Side-chain replacements in a minibinder against proteasome subunit beta type-6

Target, proteasome subunit beta type-6: MEAPEWLDNAVDLGTSIMAVEYDGGVIMGADSRTTTGAYIANRVTNKITPIHERIYCCRSGSAADTQAISDYVRYYLEMHTSELCDEPDVKTAASLFQLLCYSNKNNLMAGIIVAGWDKHQGGSVYNISLGGSMVKQPFAIGGSGSTYIYGYCDSKFKPKMTKDECIEFVQNSLALAMFRDGSSGGVIRLCIIDKNGVERKMIPGNNLPRFWEG

Starting binder: GEEERERLIERAVELARQGMELMMRGDEDSPEYRRVRREQREVMAQLSKDEKREFFRLLLERR

In silico complex, binder last:
Amino acid sequence: MEAPEWLDNAVDLGTSIMAVEYDGGVIMGADSRTTTGAYIANRVTNKITPIHERIYCCRSGSAADTQAISDYVRYYLEMHTSELCDEPDVKTAASLFQLLCYSNKNNLMAGIIVAGWDKHQGGSVYNISLGGSMVKQPFAIGGSGSTYIYGYCDSKFKPKMTKDECIEFVQNSLALAMFRDGSSGGVIRLCIIDKNGVERKMIPGNNLPRFWEG
Amino acid sequence: GEEERERLIERAVELARQGMELMMRGDEDSPEYRRVRREQREVMAQLSKDEKREFFRLLLERR
Repeated sequence: MEAPEWLDNAVDLGTSIMAVEYDGGVIMGADSRTTTGAYIANRVTNKITPIHERIYCCRSGSAADTQAISDYVRYYLEMHTSELCDEPDVKTAASLFQLLCYSNKNNLMAGIIVAGWDKHQGGSVYNISLGGSMVKQPFAIGGSGSTYIYGYCDSKFKPKMTKDECIEFVQNSLALAMFRDGSSGGVIRLCIIDKNGVERKMIPGNNLPRFWEG
Repeated sequence: GEEERERLIERAVELARQGMELMMRGDEDSPEYRRVRREQREVMAQLSKDEKREFFRLLLERR
């Protein structure tokens, strides 16, 4: 069945995304569902985008322009590394996103979370909002699903969590968002970033915490 | 001299911003984008490491 014209024009990238500092690095997490109205367009989308070896972003909203911005930032971070023989900081990546978002603010309808690990700050999380504001935060949440988890995240977050504590925090937060938000779903994708590298995990929907059942 | 080095850095920033605009418009497959990127690499190859640091500093400044 072909989608109706109004459905094609109303593409919605409903999403639940987050990034969290822990003692030693950051964890980024996202659901995997994309939708067009009530129609699920993709159940296994990877919403966590590499922009450098240990720097990643998550994007929310309905803007194709955020793909172009991500590509551009990746290009300039690669140039930074090759020309200066030194790894860029997470803040440098976030500043490039801020520059591009501000320069395109009339056309941009998305929030962007930038997170990663560098030798100067360790793990760090930057939230870049509509209009190009950049704020460093111990954790950030975004997308349609985030509206359901502000209270949970505020009550459960603690500074200097261990890696395992942070995995549980991110998994439980996203599971709750996916349970409550019809535009979010699929699997949970995690990206664990520290001085030793990047570890990727996928948690299938049938393995989500049981307290979300019922 | 110093003025010539400053012009070279400014040229690099100009080319980087032109590439930025072309990519944002979706023109990254164009002959113009390829030319701009090639010229930028050529200019960057002439800069010292300290001048490349200045290039990145200026690139991130608002116009």

Nothing here is measured in a laboratory: the structures and the effect of each replacement are all computed predictions.

1. Problem: The binder's Gln40, in helix 2, only grazes the target's Tyr75, Tyr76 and Met79. Is Q40E predicted to hold the target more firmly than the starting design, our first baseline? Solution: No, about as firmly, so it is not kept. Glu40 lies against target Tyr76 and hydrogen-bonds to it, but the binder shifts, gaining contacts along helix 1 while its Phe55 leaves target Met79. The gains and loss may cancel.

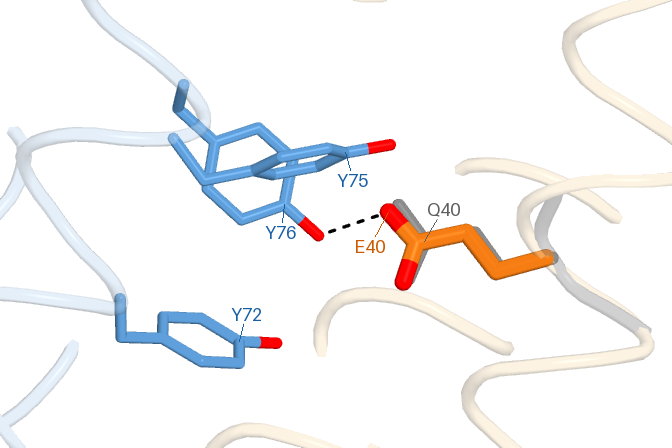
Q40E near target Tyr72, Tyr75 and Tyr76 (blue), with the old side chain (gray) overlaid on the pose of the new (orange). These views use one predicted model apiece and draw its polar contacts as dashes; some don't hold up in repeat predictions, and the text doesn't count them.

2. Problem: The binder's Met24, in helix 1, rests on target Ala68 and Ile69, and its Arg37, in helix 2, on target Tyr75. Does M24W/R37Y have improved predicted binding compared with the baseline? Solution: No, it declines, and the baseline stays. The mutant cannot be placed reliably on the target. The aromatic rings may be too bulky, but neither can be singled out.

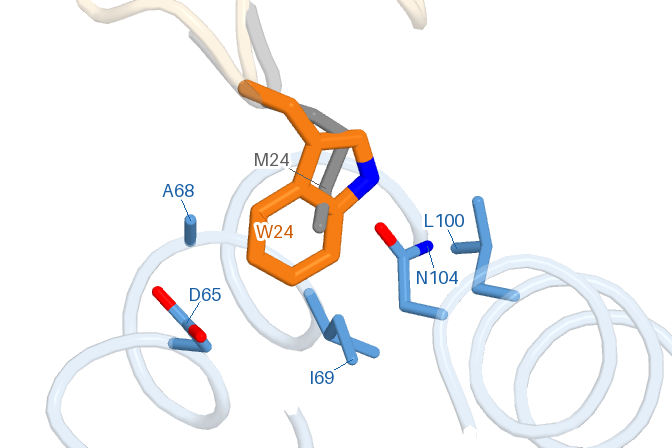
M24W overlaid on the earlier pose, near target Ala68, Ile69 and Leu100.

3. Problem: The binder's Ile9, in helix 1, makes no lasting contact with the target. Is I9T expected to improve binding, or is it a liability? Solution: It improves predicted binding and joins the baseline. Thr9 also stays off the target, yet binder Phe56 gains packing against target Tyr76 and Glu83 and a backbone hydrogen bond to that tyrosine. The effect seems indirect, perhaps through how the helices settle together.

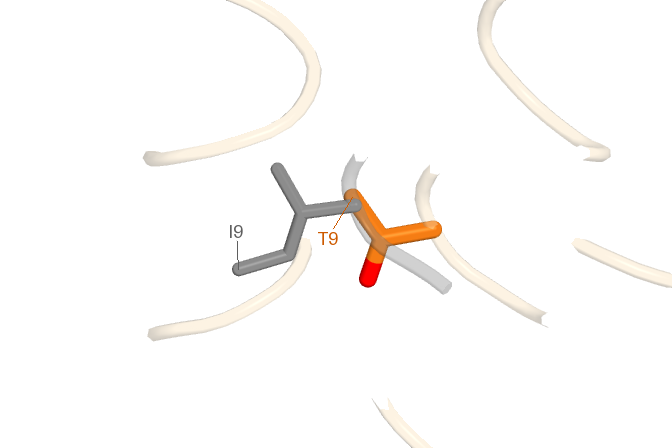
I9T, with no target residue near enough to draw.

4. Problem: The binder's Met20, in helix 1, touches target Tyr72 and Leu100. Its Phe56, in helix 3, nestles among target Tyr76, Met79, His80, Glu83 and Leu84. Where is M20I/F56Y predicted to land relative to the baseline? Solution: Far below it, and the pair is dropped. No dependable bound arrangement emerges. Isoleucine branches where methionine is slender, and tyrosine adds a hydroxyl that is costly to bury, so either could spoil the fit.

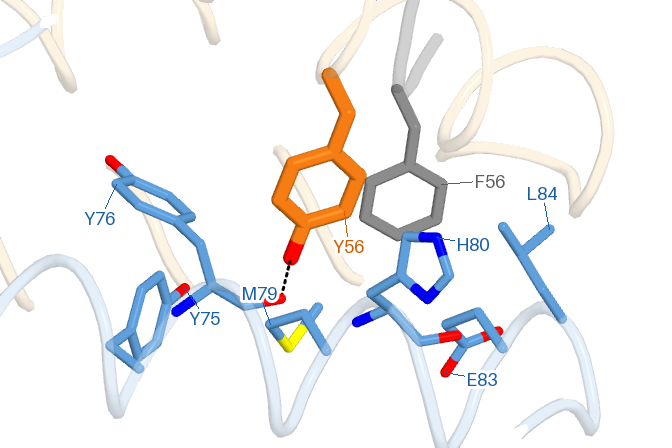
F56Y among target Tyr76, Met79, His80, Glu83 and Leu84.

5. Problem: The binder's Arg62, in the tail after helix 3, leans on target Tyr102. Can R62P be regarded as beneficial for engaging the target? Solution: No, it is predicted to be detrimental, so arginine stays. Pro62 finds no steady partner. Despite new contacts elsewhere, binder Phe56 loses target Tyr76 and binder Met44 loses target Glu83. Proline lacks arginine's reach and may also distort the end of the helix.

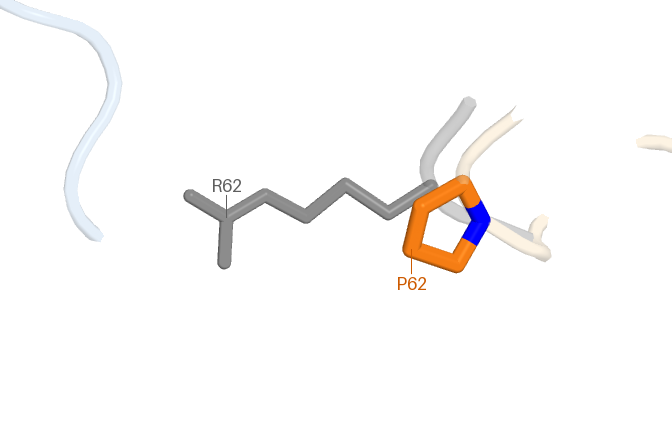
R62P, with the old binder overlaid on the new pose and no target residue close enough to show.

6. Problem: The binder's Arg37 lies against target Tyr75. Would R37M be expected to raise or lower binding relative to the baseline? Solution: Lower it, most likely, and it is set aside. Met37 meets target Tyr72 and Tyr76 instead. The binder shifts, gaining helix 1 contacts but losing some with target Met79 and Glu83, along with the backbone bond from its own Phe56. A polar residue facing target Tyr75 may help keep it aligned.

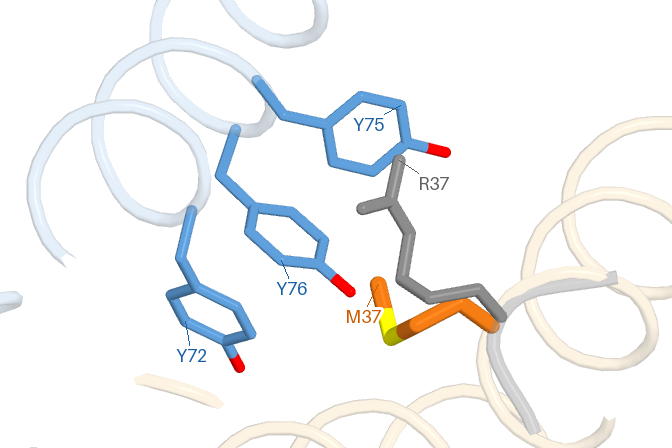
R37M near target Tyr72, Tyr75 and Tyr76, with the old binder overlaid on the new pose.

7. Problem: The binder's Met20 contacts target Tyr72 and Leu100, and its Gln40 now hydrogen-bonds to target Tyr75. Is M20W/Q40W modelled to hold the target more firmly than the baseline does? Solution: No, far less firmly, and neither replacement is kept. There is no trustworthy pose to inspect. Crowding by either tryptophan is plausible, as is loss of the glutamine's hydrogen bond.

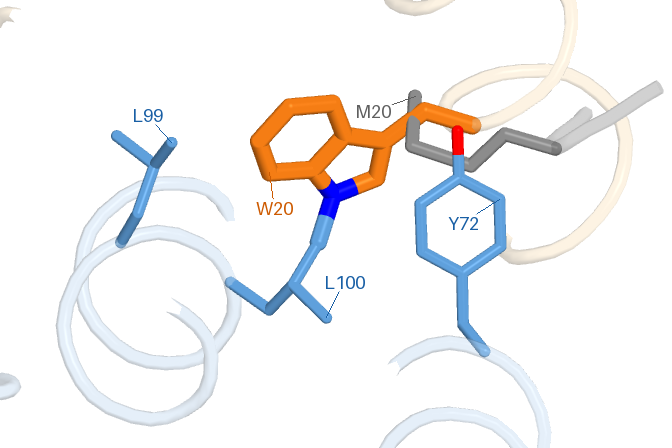
M20W beside target Tyr72, Leu99 and Leu100.

8. Problem: The binder's Leu60, in helix 3, touches target Tyr76 and Leu96, while its Met20 sits on target Tyr72 and Leu100. Does M20Y/L60V show better predicted binding than the baseline? Solution: No, it declines, so the baseline stands. Tyr20 keeps methionine's partners and adds hydrogen bonds to the target's Asn104 and Leu100 backbone. Val60 touches target Ser95 and Leu96 but misses Tyr76, and binder Phe55 and Phe56 lose contacts. A looser helix 3 may outweigh the new bonds, though the two effects cannot be separated.

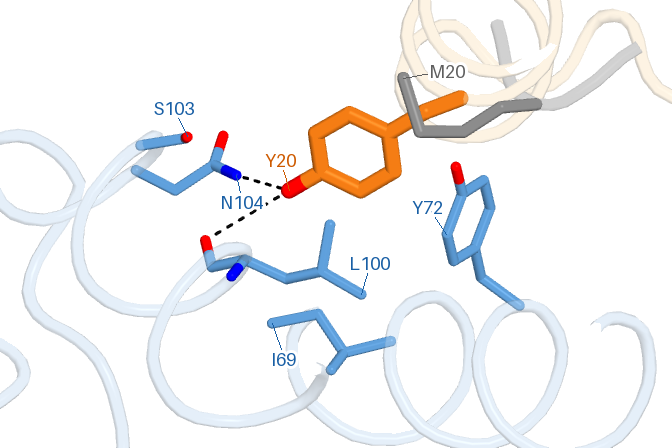
M20Y near target Tyr72, Leu100 and Asn104.

9. Problem: The binder's Glu28, in the loop after helix 1, has no stable target contact. Does E28Q improve predicted binding, or is it a liability? Solution: Neither; it is about neutral and is not carried forward. Gln28 likewise has no partner, although binder Ala16 gains a backbone hydrogen bond to target Tyr72. The charge here probably matters little.

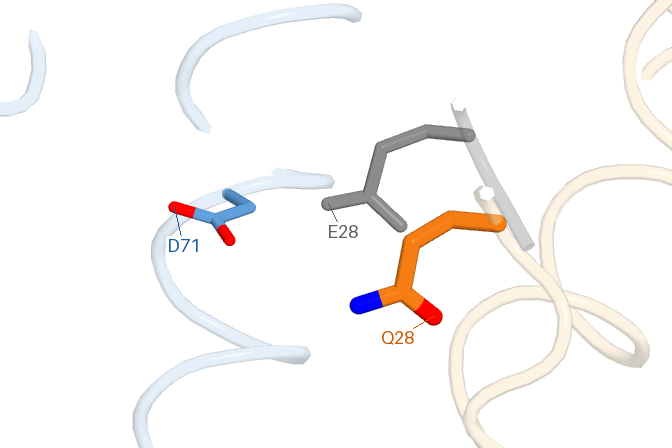
E28Q with target Asp71.

10. Problem: The binder's Met24 covers target Ala68 and Ile69. Where does M24F land relative to the baseline? Solution: Below it in predicted binding, and it is dropped. Phe24 keeps target Ile69 but trades Ala68 for Asn104, and binder Phe56 loses its backbone bond to target Tyr76. A rigid ring seems to suit this small aliphatic patch poorly, which would also fit the earlier mutant containing Trp24.

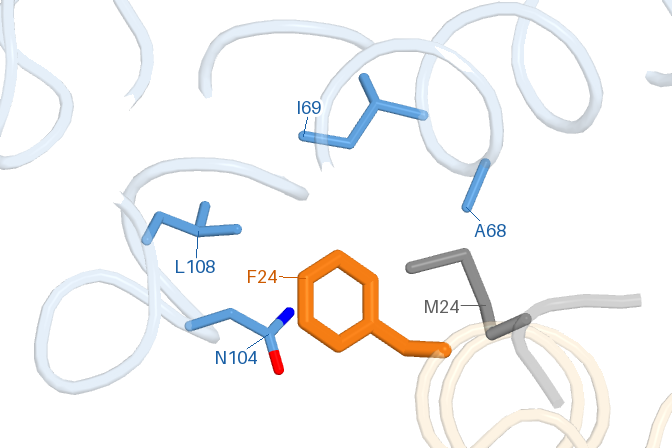
M24F near target Ala68, Ile69 and Asn104.

11. Problem: The binder's Phe56 contacts target Tyr76, Met79, His80, Glu83 and Leu84. Can F56L be considered beneficial for engaging the target? Solution: No, it is predicted to be highly detrimental, so phenylalanine stays. The mutant has no reliable placement. Leucine is hydrophobic too, which suggests that this site needs the breadth and flat shape of the ring.

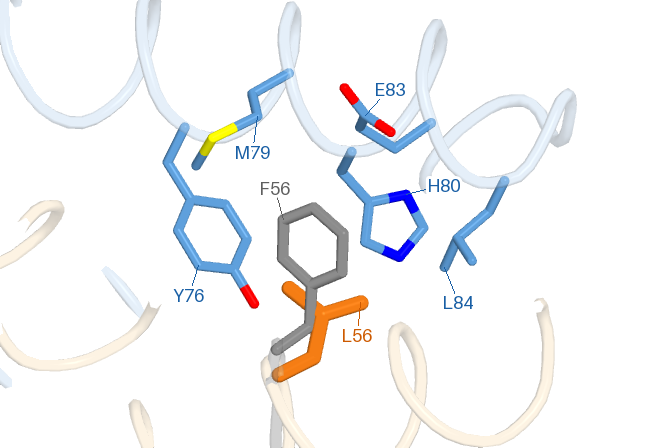
F56L overlaid on the earlier pose, among target Tyr76, Met79, His80 and Leu84.

12. Problem: The binder's Leu59, in helix 3, presses against target Tyr76. Would L59T be expected to raise or lower binding? Solution: Raise it, most likely, and by a large margin, so it joins I9T in the baseline. Thr59 hydrogen-bonds to target Tyr76, with other contacts unchanged. Tyrosine offers a polar hydroxyl as well as a ring, and a small polar partner probably serves it better here than leucine does.

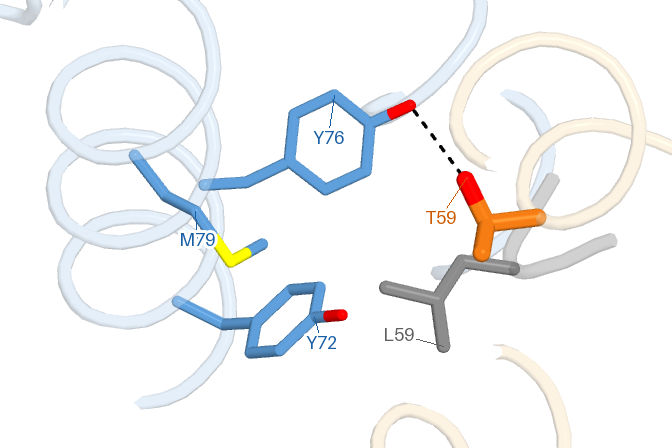
L59T beside target Tyr72, Tyr76 and Met79.

13. Problem: The binder's Phe55, in helix 3, rests on target Met79, and its Glu61, in the tail, just brushes target Leu99. Is F55S/E61D predicted to leave the target more firmly bound than the baseline does? Solution: No, much less firmly, and the pair is discarded. Neither new residue holds a target contact. Helix 1 gains contacts, but binder Thr59 and Leu60 both lose their interactions with target Tyr76. Removing the ring may unseat helix 3, though Asp61 could contribute.

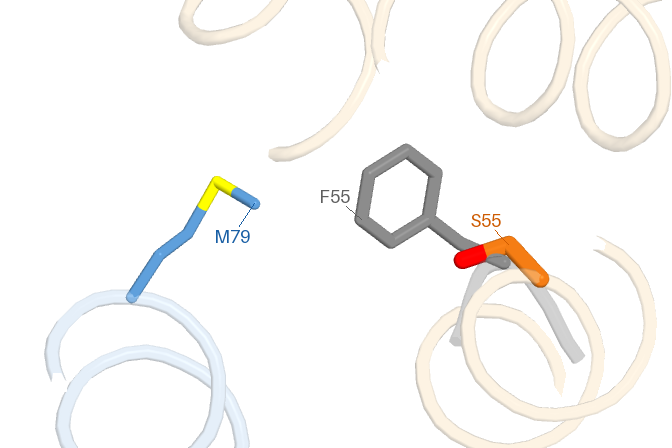
F55S with target Met79.

14. Problem: The binder's Met24 touches target Ala68 and Ile69, and its Arg37 now both lies against and hydrogen-bonds to target Tyr75. Does M24L/R37H have improved binding compared with the baseline? Solution: Yes, predicted binding improves, and both replacements are carried forward. Leu24 and His37 keep the same interactions, so the contacts do not explain the gain. Less flexible side chains may cost less to fix in place, but neither can be credited alone.

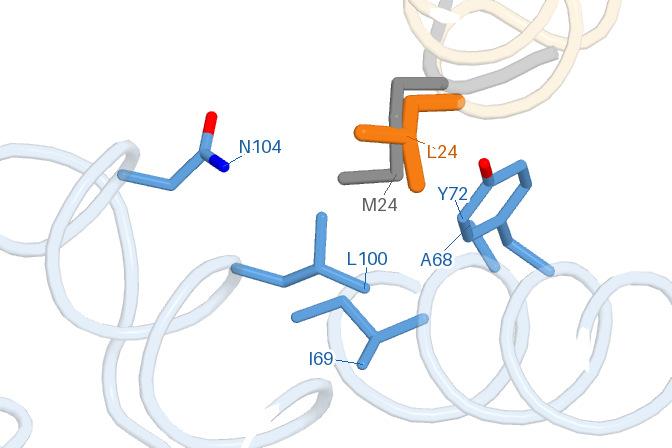
M24L near target Ala68, Ile69 and Tyr72.

15. Problem: The binder's Lys49, in helix 3, touches target Leu84 and hydrogen-bonds to its backbone. Does K49V help modelled binding, or is it a liability? Solution: Neither; it is roughly neutral, and lysine stays. Val49 scarcely reaches target Leu84, while binder Arg62 picks up target Leu99. The lost bond may be worth little because water competes for it at the edge of the interface.

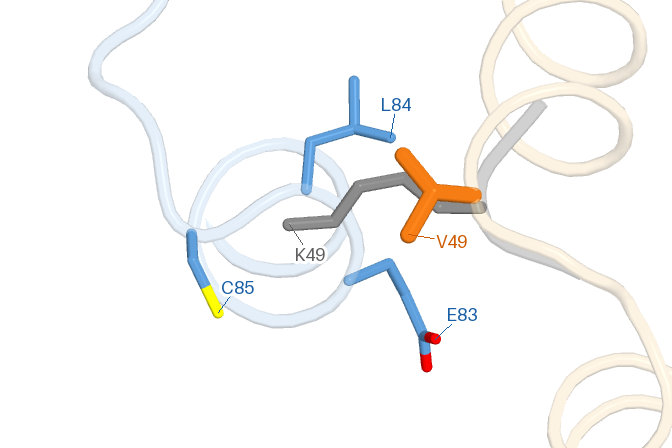
K49V beside target Glu83, Leu84 and Cys85.

16. Problem: The binder's Leu60 sits against target Tyr76 and Leu96. Where is L60F expected to land relative to the baseline? Solution: Far below it, and it is not kept. Phe60 retains those partners and adds target Leu77 and Thr92, but binder Phe56 loses its packing and backbone bond with target Tyr76, and binder Met23 leaves target Tyr75. The larger ring may act as a wedge, gaining contacts at the expense of more valuable ones.

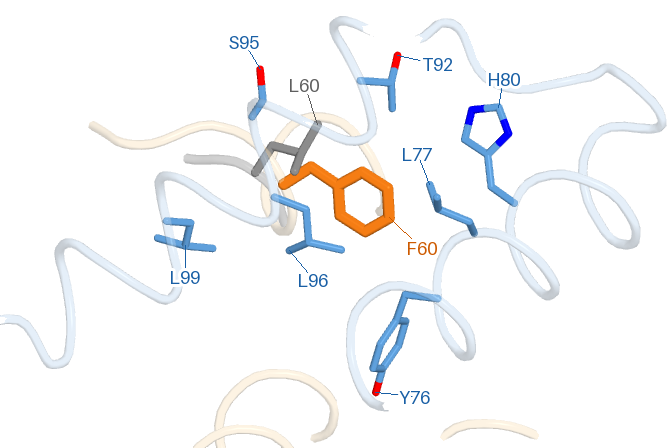
L60F among target Tyr76, Leu77, Thr92 and Leu96.

17. Problem: With the binder's Leu60 still on target Tyr76 and Leu96, can L60I be regarded as beneficial? Solution: No, it is predicted to be detrimental, and leucine stays. Ile60 has the same partners and binder Arg62 gains target Leu99, so the contacts leave the decline unexplained. Branching next to the backbone, which valine shares, may suit this helical position less well.

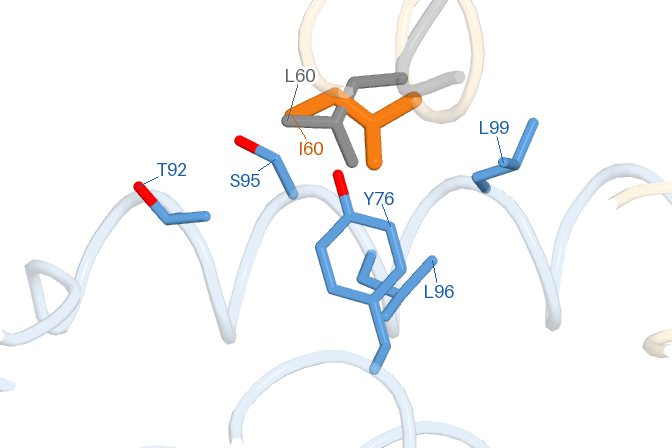
L60I near target Tyr76, Leu96 and Leu99.

The best design overall is I9T/M24L/R37H/L59T, predicted to bind far better than the start and with a confidently modelled interface.

Final binder: GEEERERLTERAVELARQGMELMLRGDEDSPEYRRVHREQREVMAQLSKDEKREFFRLTLERR

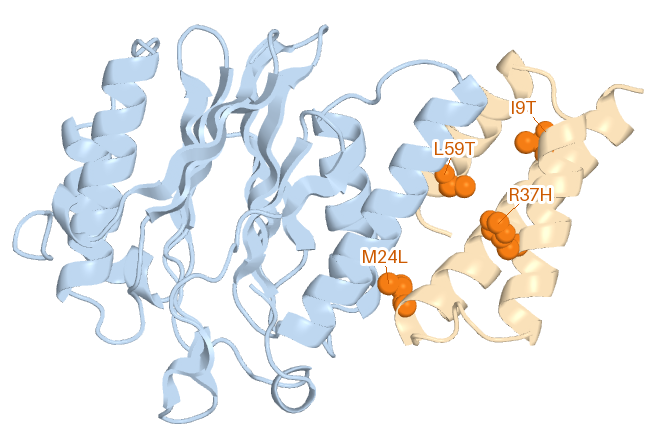
The whole final complex, with the target pale blue, the binder pale orange and the side chains that differ from the start as orange spheres.

What does this target want from a binder? The predictions favor a closely fitted helix 3 over the target's Tyr76, Met79, His80 and Leu84. On the binder, that means phenylalanine at 56, a small hydrogen-bonding threonine at 59 and leucine at 60, probably supported by Phe55. Threonine at 9 appears to help from outside the interface. At the rim, binder Lys52 forms a salt bridge with target Glu83, though its worth is untested, and binder Arg62 reaches target Tyr102.

Elsewhere on the binder, the predictions favor leucine at 24, against target Ala68 and Ile69, together with histidine at 37, which both packs against and hydrogen-bonds to target Tyr75. Methionine remains the choice at 20, facing target Tyr72 and Leu100, although its alternatives appear only in double mutants.

The predictions argue against aromatic rings at binder positions 24 and 60, isoleucine at 60, leucine at 56, methionine at 37 and proline at 62, while E28Q, Q40E and K49V make little difference. Extra contacts alone are a poor guide: mutants that gain some while loosening helix 3 from target Tyr76 are consistently predicted to bind less well.